A phenylalanine sits at the start of a helix, with a proline right after it and a short loop just before. That corner was the centre of our site on the PH domain of human Citron Rho-interacting kinase, and the binder was an antibody Fv.

Here is the target: SLHLEGWMKVPRNNKRGQQGWDRKYIVLEGSKVLIYDNEAREAGQRPVEEFELCLPDGDVSIHGAVGASELANTAKADVPYILKMESHPHTTCWPGRTLYLLAPSFPDKQRWVTALESVVA

And here is the starting design: VH: QVQLVQSGAEVKKPGSSVKVSCKASGYTFTDYSISWVRQAPGQGLEWMGRIYPNYGVTNYAQKFQGRVTITADKSTSTAYMELSSLRSEDTAVYYCARAPYGKSIGSGFDYWGQGTTVTVSS VL: QSVLTQPPSASGTPGQRVTISCSGSSSNSDDYLLNWYQQLPGTAPKLLIYDDNKRPRGVPDRFSGSKSGTSASLAISGLQSEDEADYYCAARVLYIEIHVFGGGIKLTVL

A model of the two together, with the target as the first chain:
């Protein structure tokens, strides 16, 4: 069963758009993504967000590169380390959701892209 | 036995280039990054840049951007650092050093080459 | 432009515990990892501490590292004459992937 975990940054969004990045602990377990505020998953601790990547009628795309203009308030130097997950608007997983993840290094980004691509393929 | 073996000492004239090699053995070359770090006489350590051999991806310290080129040859497990437009202040010992990534844990330079002395003089 | 500052020298006597400091300009400890290196004269540096406080195989447990806020420390207990060397802190800065070395500190064992 596929497993990958690590710290990445996720966009801090409000109605004006992306307003920076929050550090989150991301876990890929099988076909499920779990997002936590901290590394330790204590007994009974719930993720702040979780969702399933492989649904019968779902369609999720993994993008290992993003355009520099895709995200407001994102440093140019960070753009090479960003990956993107995008779901079709009508999936039951997370309808209309786009999730950007900022990896701490290029190899970390490549590991996550490869793992996520293998799940959605 | 992990080893990083560097090419021999060089004496260069100002304005020329130098290319130092770093041959790795005793480990899976593509599981580690290779960085180049120099040390001028009586001075401290200075990181110049890094390559991830598996990806061919490089990153350079701002000070050396435009003058340094780091490459790797996976078939020979060898990394190279080329520094151009040499000046007398480039006289230093140049080290290669590895650091793990991917499945390996840590970010420190756990093995270093023996160093290559580059002397830039007229 | 990240800068790591170390005092130029420190000293101690055999058996003493000494602490070698390193300070940065940023208090965001989550965005960088700190390493420590020992360098004996005429030799390549040797990794003593990685990722703030972890010790590689073969490094004695009398060497320990810590990081808090803008400050980091390398502690050497049971000081020995062979510990006389230059010591460097170094940061791996995440998300932009650069490395920065401090200026180094010469430790003299009296």
């Amino acid at each position: 069963s596929l497993h990958l975990e690590g710290w990445m940054k996720v966009p801090r969004n409000n109605k004006r758009g992306q307003q920076g990045w929050d550090r989150k602990y991301i876990v890929l377990e099988g076909s499920k993504v779990l997002i936590y505020d901290n590394e330790a998953r204590e007994a009974g601790q719930r993720p702040v967000e979780e969702f399933e990547l492989c649904l019968p009628d779902g369609d999720v795309s993994i993008h290992g590169a993003v355009g520099a203009s895709e995200l407001a308030n994102t440093a140019k130097a960070d753009v090479p380390y960003i990956l993107k997950m995008e779901s079709h608007p009508h999936t039951t997983c997370w309808p209309g959701r786009t999730l950007y993840l900022l990896a701490p290094s290029f190899p970390d980004k490549q590991r996550w892209v490869t793992a996520l691509e293998s799940v959605v393929a | 036995q992990v080893q990083l073996v560097q090419s021999g000492a060089e004496v260069k004239k100002p304005g020329s280039s130098v290319k130092v090699s770093c041959k790795a053995s005793g480990y899976t070359f593509t599981d580690y990054s290779i960085s180049w770090v120099r040390q001028a006489p009586g001075q401290g350590l200075e990181w110049m840049g890094r390559i991830y051999p598996n990806y061919g991806v490089t990153n350079y310290a701002q000070k050396f951007q435009g003058r340094v080129t780091i490459t790797a040859d996976k078939s020979t497990s060898t990394a190279y650092m080329e520094l151009s437009s040499l000046r007398s202040e480039d006289t230093a010992v140049y080290y290669c050093a590895r650091a793990p990534y991917g499945k390996s844990i840590g970010s420190g330079f756990d093995y270093w080459g023996q160093g290559t002395t580059v002397t830039v003089s007229s | 432009q990240s800068v790591l500052t170390q005092p130029p020298s420190a000293s101690g006597t055999p058996g003493q515990r000494v602490t070698i400091s390193c300070s940065g300009s940023s208090s965001n400890s989550d965005d960088y990892l700190l390493n420590w290196y020992q360098q004996l004269p005429g030799t390549a540096p040797k990794l003593l501490i990685y990722d703030d406080n972890k010790r590689p195989r073969g490094v004695p447990d009398r060497f320990s590292g810590s990081k808090s806020g803008t400050s980091a420390s390398l502690a050497i207990s049971g000081l020995q004459s062979e510990d006389e060397a230059d010591y460097y802190c170094a940061a791996r800065v995440l998300y932009i992937e650069i490395h920065v070395f401090g200026g180094g500190i010469k430790l003299t064992v009296l």

Every structure and binding outcome here came from a model, and none was measured. Residues are numbered sequentially along each chain, and each step was compared with the parent, meaning the best design up to that point.

The first step swapped heavy-chain Gly102 to Ser in CDR-H3, where the glycine grazed the target's Arg111. Predicted affinity increased greatly, and this became the parent. The serine also only brushed Arg111, but light-chain Ile96 gained packing against target Ala77 and a backbone hydrogen bond to target Tyr81. Serine is less flexible than glycine, so it may have steadied the loop and helped seat the whole antibody.

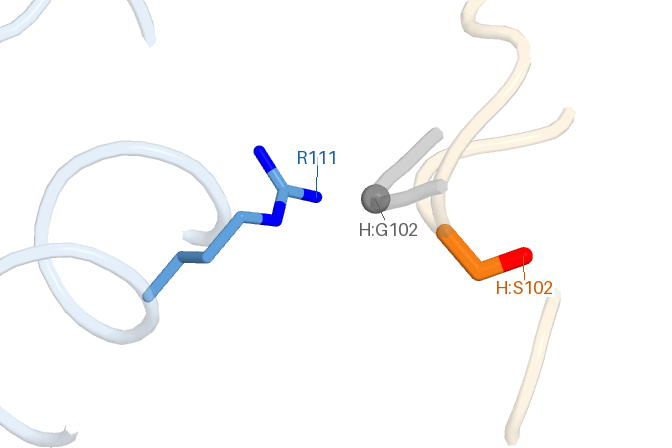
Heavy-chain Gly102 to Ser beside target Arg111, with the old residue gray, the new one orange and the target blue. In every panel, a dashed line is a polar contact in that particular model; the description keeps to bonds found in a majority of the models.

Next came two swaps in CDR-H2, heavy-chain Tyr55 to Leu and Val57 to Leu. Both original residues rested on target Phe106, and the tyrosine also reached Gln110. The pair was predicted to be very damaging. No reliable pose emerged; perhaps leucines fitted poorly around the phenylalanine ring, though either swap could have been responsible.

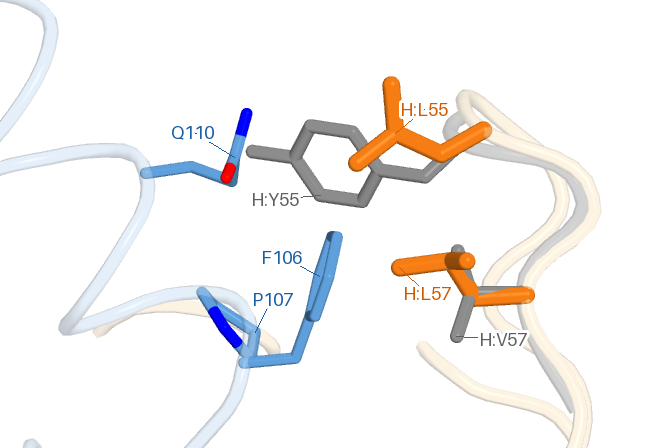
Heavy-chain Tyr55 to Leu and Val57 to Leu, overlaid on the parent's pose near target Phe106, Pro107 and Gln110.

In the same loop, step three took heavy-chain Tyr52 to Asn, replacing a ring that lay against target Pro107. This variant came out far behind in the prediction and could not be placed with confidence. Aromatic rings stack well on proline, and a small amide probably offered too little surface.

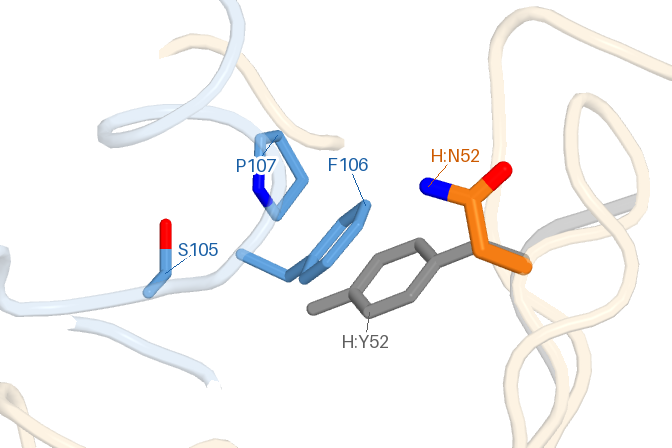
Heavy-chain Tyr52 to Asn on the parent's pose, with target Ser105, Phe106 and Pro107.

Over in CDR-L3, light-chain Leu94 to Gly removed a side chain that touched Pro104 in the target's loop. By the model, the result was much less likely to bind. Its pose was uncertain, and either lost nonpolar packing or a looser backbone could explain the drop.

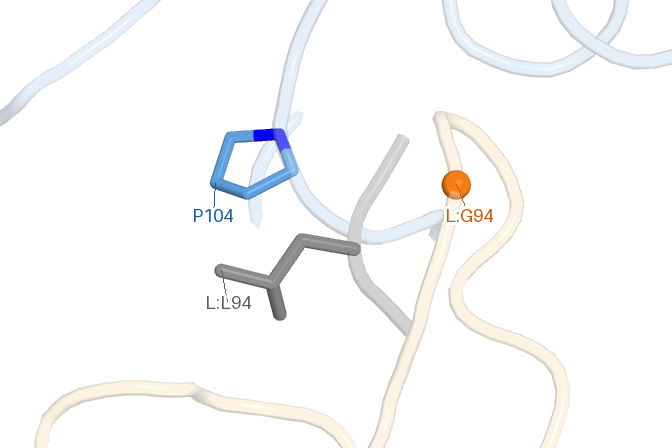
Light-chain Leu94 to Gly on the parent's pose, beside target Pro104.

Step five combined light-chain Tyr95 to Asn with Ile96 to Lys. The tyrosine had nestled against target Lys9, Leu102, Ala103 and Pro104, hydrogen bonding to that proline backbone to backbone, while the isoleucine met Ala77 and Tyr81. Predicted affinity decreased sharply. With no dependable pose, we can only infer that polar side chains suited this largely nonpolar patch poorly, without singling out either swap.

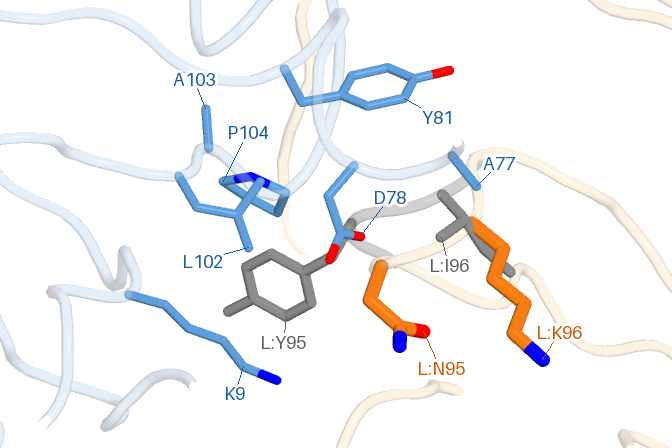
Light-chain Tyr95 to Asn and Ile96 to Lys on the parent's pose, among target residues including Lys9, Ala77, Tyr81 and Pro104.

Then came heavy-chain Tyr55 to Asn, a lone swap at the contact with target Phe106 and Gln110. It was predicted to be very harmful, and the model settled on no clear arrangement. So this tyrosine mattered in itself, probably because its broad ring covered the phenylalanine.

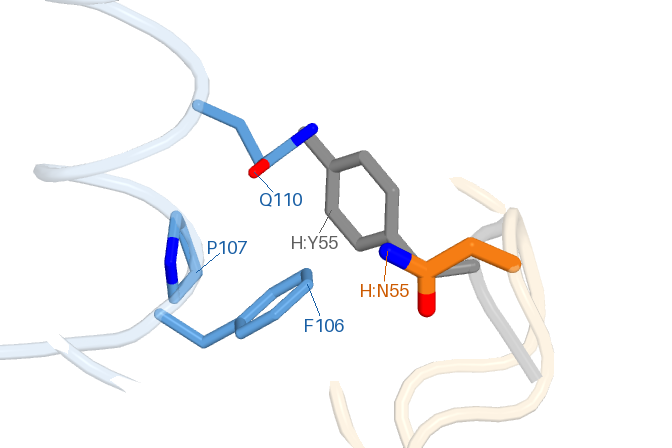
Heavy-chain Tyr55 to Asn on the parent's pose, facing target Phe106, Pro107 and Gln110.

Step seven returned heavy-chain Ser102 to Gly, beside target Arg111, and changed light-chain Ile96 to Ser, at target Ala77 and Tyr81. The combination fell far behind in the prediction, without a trustworthy pose. A more mobile CDR-H3, reduced packing on the alanine, or both may have been at work.

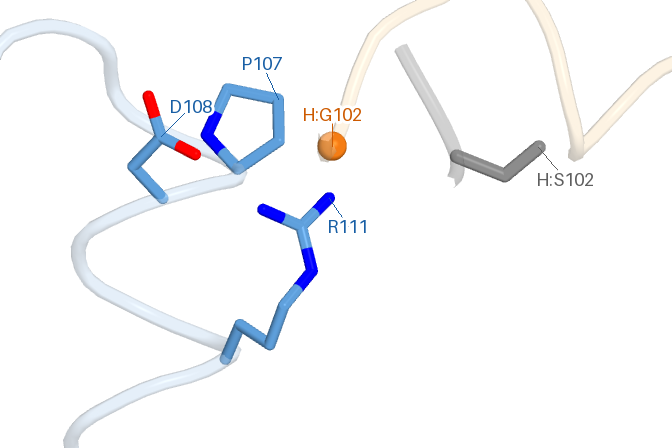
Heavy-chain Ser102 to Gly on the parent's pose, near target Pro107, Asp108 and Arg111.

The next step paired light-chain Leu94 to Val with Ile96 to Phe, at the contacts with target Pro104 and with Ala77 and Tyr81, respectively. Together they were predicted to be highly damaging, and the placement was unreliable. Both positions stayed hydrophobic, which suggests that shape mattered at one or both.

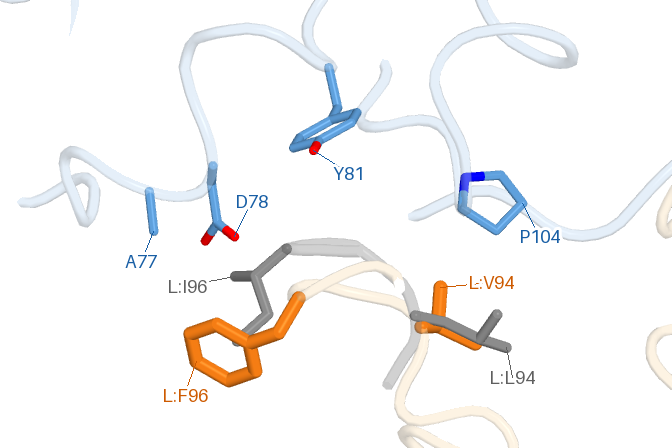
Light-chain Leu94 to Val and Ile96 to Phe, with target Ala77, Asp78, Tyr81 and Pro104.

Step nine swapped light-chain Ile96 to Leu, its isomer, where the isoleucine leaned on target Ala77 and made its backbone hydrogen bond to Tyr81. Predicted affinity decreased steeply, leaving no convincing pose. Isoleucine branches closer to the backbone, which may have helped hold the loop in shape.

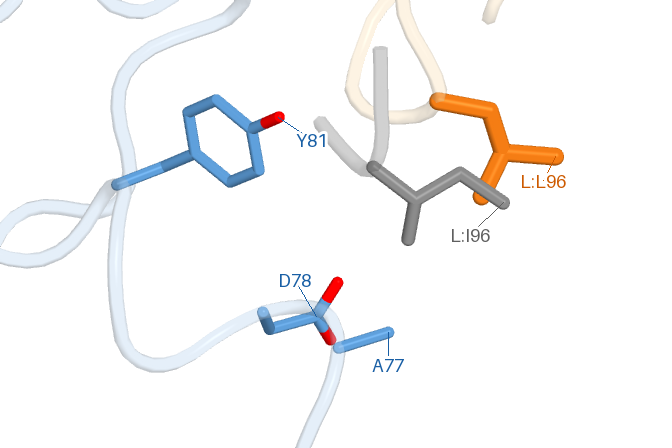
Light-chain Ile96 to Leu near target Ala77, Asp78 and Tyr81.

In CDR-L1, light-chain Asp31 to Tyr replaced the salt-bridge partner of Lys9, on a target strand. The model rated this variant far less likely to bind and could not position it securely. A neutral, bulky ring presumably made a poor substitute for the negative charge.

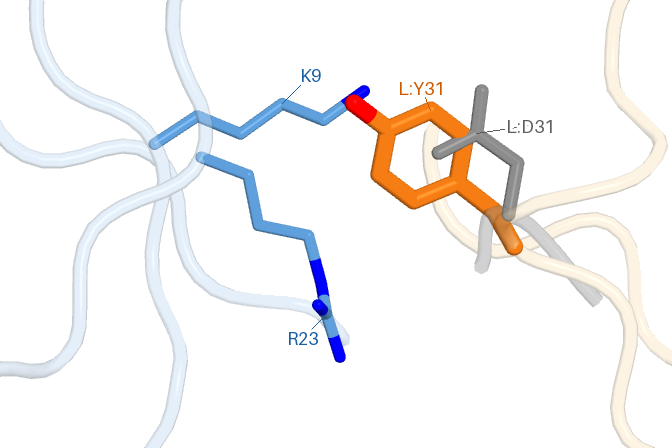
Light-chain Asp31 to Tyr on the parent's pose, with target Lys9 and Arg23.

Step eleven brought heavy-chain Tyr101 to Asp together with light-chain Arg92 to Lys. The tyrosine lay against target Pro107 and made a backbone hydrogen bond to Arg111, while the light-chain arginine skimmed target Ser105. The pair was predicted to be advantageous and was carried forward as the parent. Both new residues kept those contacts, although heavy-chain Asn59 lost a hydrogen bond to target Tyr81. The contacts therefore did not explain the gain. Aspartate may have complemented the positive charge of target Arg111, but neither swap was tested alone.

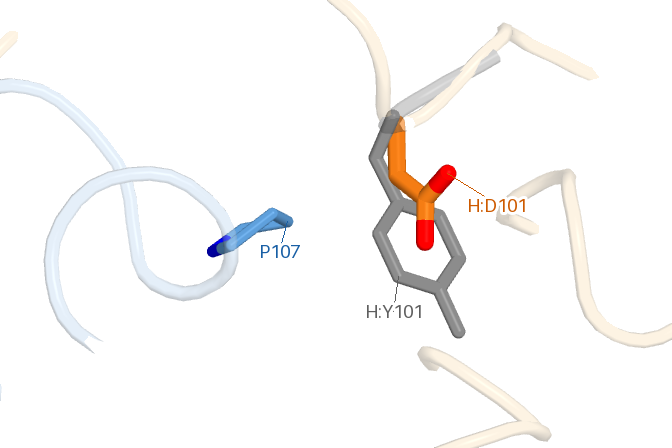
Heavy-chain Tyr101 to Asp beside target Pro107.

On that parent came light-chain Glu97 to Ile. The glutamate had touched target Tyr81 and Ser105, hydrogen bonding to Tyr81 and to the backbone of Phe106. The swap was predicted to be severely harmful. No firm pose was found, plausibly because a hydrocarbon side chain cannot accept hydrogen bonds.

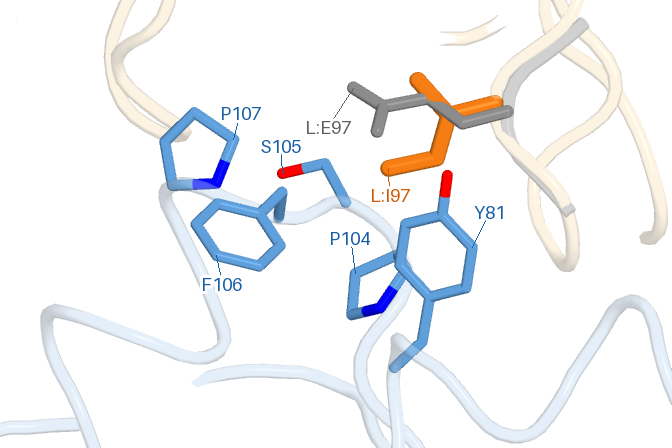
Light-chain Glu97 to Ile on the parent's pose, near target Tyr81, Ser105 and Phe106.

Step thirteen tried light-chain Leu94 to Val by itself, at the contact with target Pro104. It came out far behind in the prediction. Valine still met the proline, but heavy-chain Tyr52 lost the packing it had on target Phe106 in this parent. The shorter side chain may have shifted how the antibody sat.

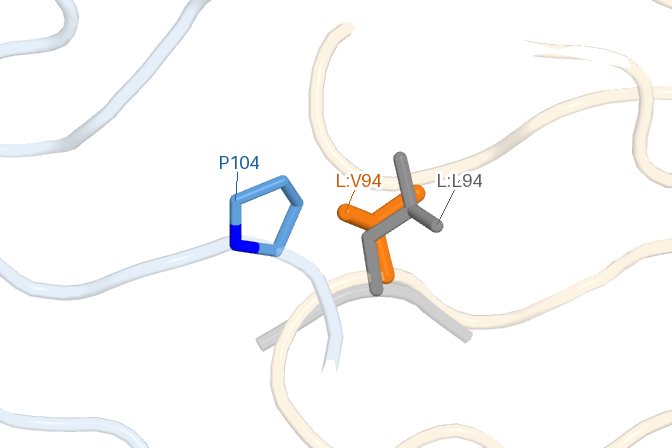
Light-chain Leu94 to Val beside target Pro104.

Light-chain Ile96 to Leu then returned on the current parent, where isoleucine still engaged target Ala77 and Tyr81. Again, predicted affinity decreased greatly. Leucine only grazed target Ala77, Asp78 and Tyr81, the backbone hydrogen bond was gone, and light-chain Leu94 lost its packing against target Pro104. Moving a methyl group apparently disturbed the surrounding loop.

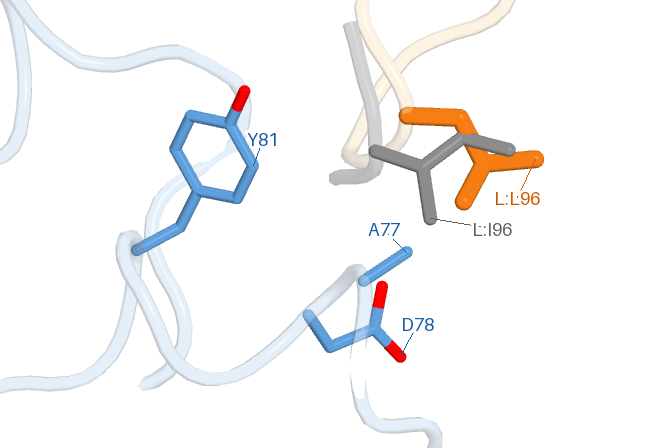
Light-chain Ile96 to Leu, with target Ala77, Asp78 and Tyr81.

Back in CDR-H3, heavy-chain Lys103 to Ala shortened a side chain that lay along target Asp108. Binding became much less likely, by the model. Alanine scarcely reached that aspartate, and heavy-chain Asp101 lost its backbone hydrogen bond to target Arg111. The lysine's length, and perhaps its charge, seemed to hold this loop against the helix.

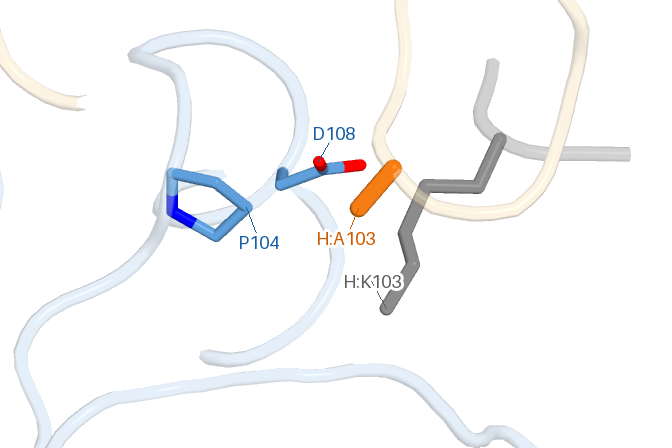
Heavy-chain Lys103 to Ala, with the parent overlaid on the new pose, near target Pro104 and Asp108.

Step sixteen joined heavy-chain Tyr55 to Val with light-chain Glu97 to Ile. Here the tyrosine covered target Phe106, Pro107 and Gln110, and the glutamate hydrogen bonded to target Tyr81 and the Phe106 backbone. This was predicted to be very damaging, with the pose left unresolved. The glutamate swap had already fared badly alone, so the valine's share was unclear.

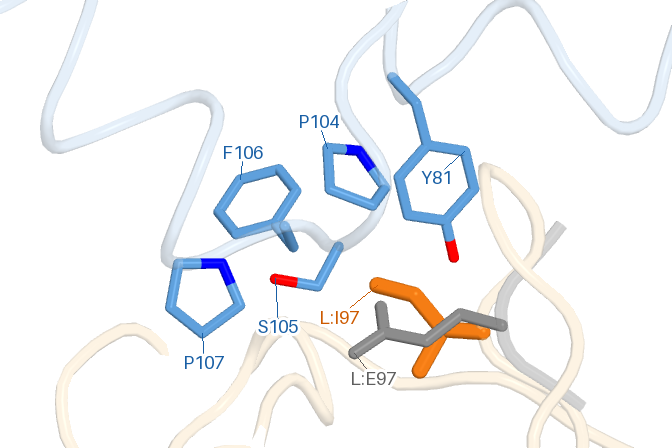
Light-chain Glu97 to Ile overlaid on the parent's pose, facing target Tyr81, Ser105 and Phe106.

Another step combined light-chain Asp30 to Lys with Tyr95 to Arg. The aspartate formed a salt bridge with target Arg23, and the tyrosine lay against target Lys9 and Leu102 through Pro104. The variant landed far behind in the prediction and had no reliable placement. Both swaps put positive charge near positive target residues, so repulsion is a plausible reason, though their effects were not separated.

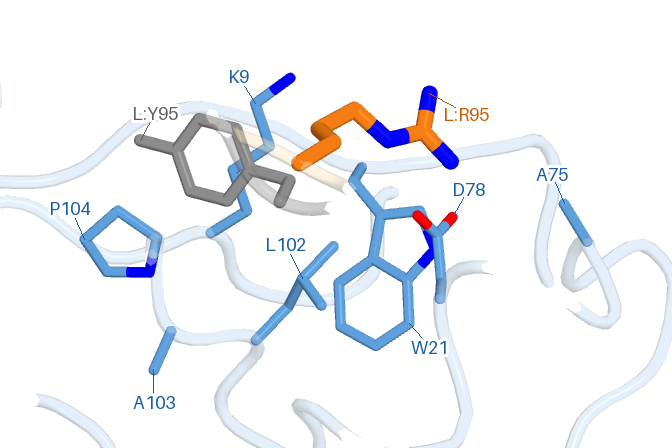
Light-chain Tyr95 to Arg on the parent's pose, among target residues including Lys9, Leu102, Ala103 and Pro104.

The best design overall was the one from step eleven, carrying heavy-chain Gly102 to Ser, heavy-chain Tyr101 to Asp and light-chain Arg92 to Lys. It came out far ahead of the start in the prediction, with a confidently modelled interface.

Here is its sequence: VH: QVQLVQSGAEVKKPGSSVKVSCKASGYTFTDYSISWVRQAPGQGLEWMGRIYPNYGVTNYAQKFQGRVTITADKSTSTAYMELSSLRSEDTAVYYCARAPDSKSIGSGFDYWGQGTTVTVSS VL: QSVLTQPPSASGTPGQRVTISCSGSSSNSDDYLLNWYQQLPGTAPKLLIYDDNKRPRGVPDRFSGSKSGTSASLAISGLQSEDEADYYCAAKVLYIEIHVFGGGIKLTVL

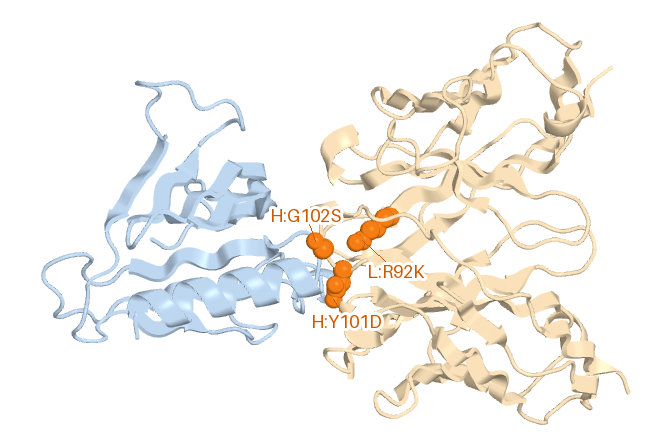
The whole final complex, with the target pale blue, the binder pale orange and the side chains that differ from the start as orange spheres.

So what does this target want from a binder? At the helix bearing its Phe106 and Pro107, the predictions favored aromatic rings at heavy-chain 52 and 55, with Val57 alongside. Toward target Asp108 and Arg111, they favored the long, positive heavy-chain Lys103 and serine over glycine at heavy-chain 102. Heavy-chain Asp101 and light-chain Lys92 were supported as a pair.

On the light-chain side, they favored Leu94 and Tyr95 around target Pro104, Ile96 against target Ala77, and Glu97 hydrogen bonding to target Tyr81 and the Phe106 backbone. They also favored keeping light-chain Asp30 and Asp31 opposite target Arg23 and Lys9. The case for heavy-chain Val57 and light-chain Asp30 and Tyr95 rested only on contacts and combined swaps.

What the predictions argued against was trading the CDR-H2 rings for smaller side chains, giving up the acidic partners, and treating hydrophobic residues in CDR-L3 as interchangeable, even ones as alike as leucine and isoleucine.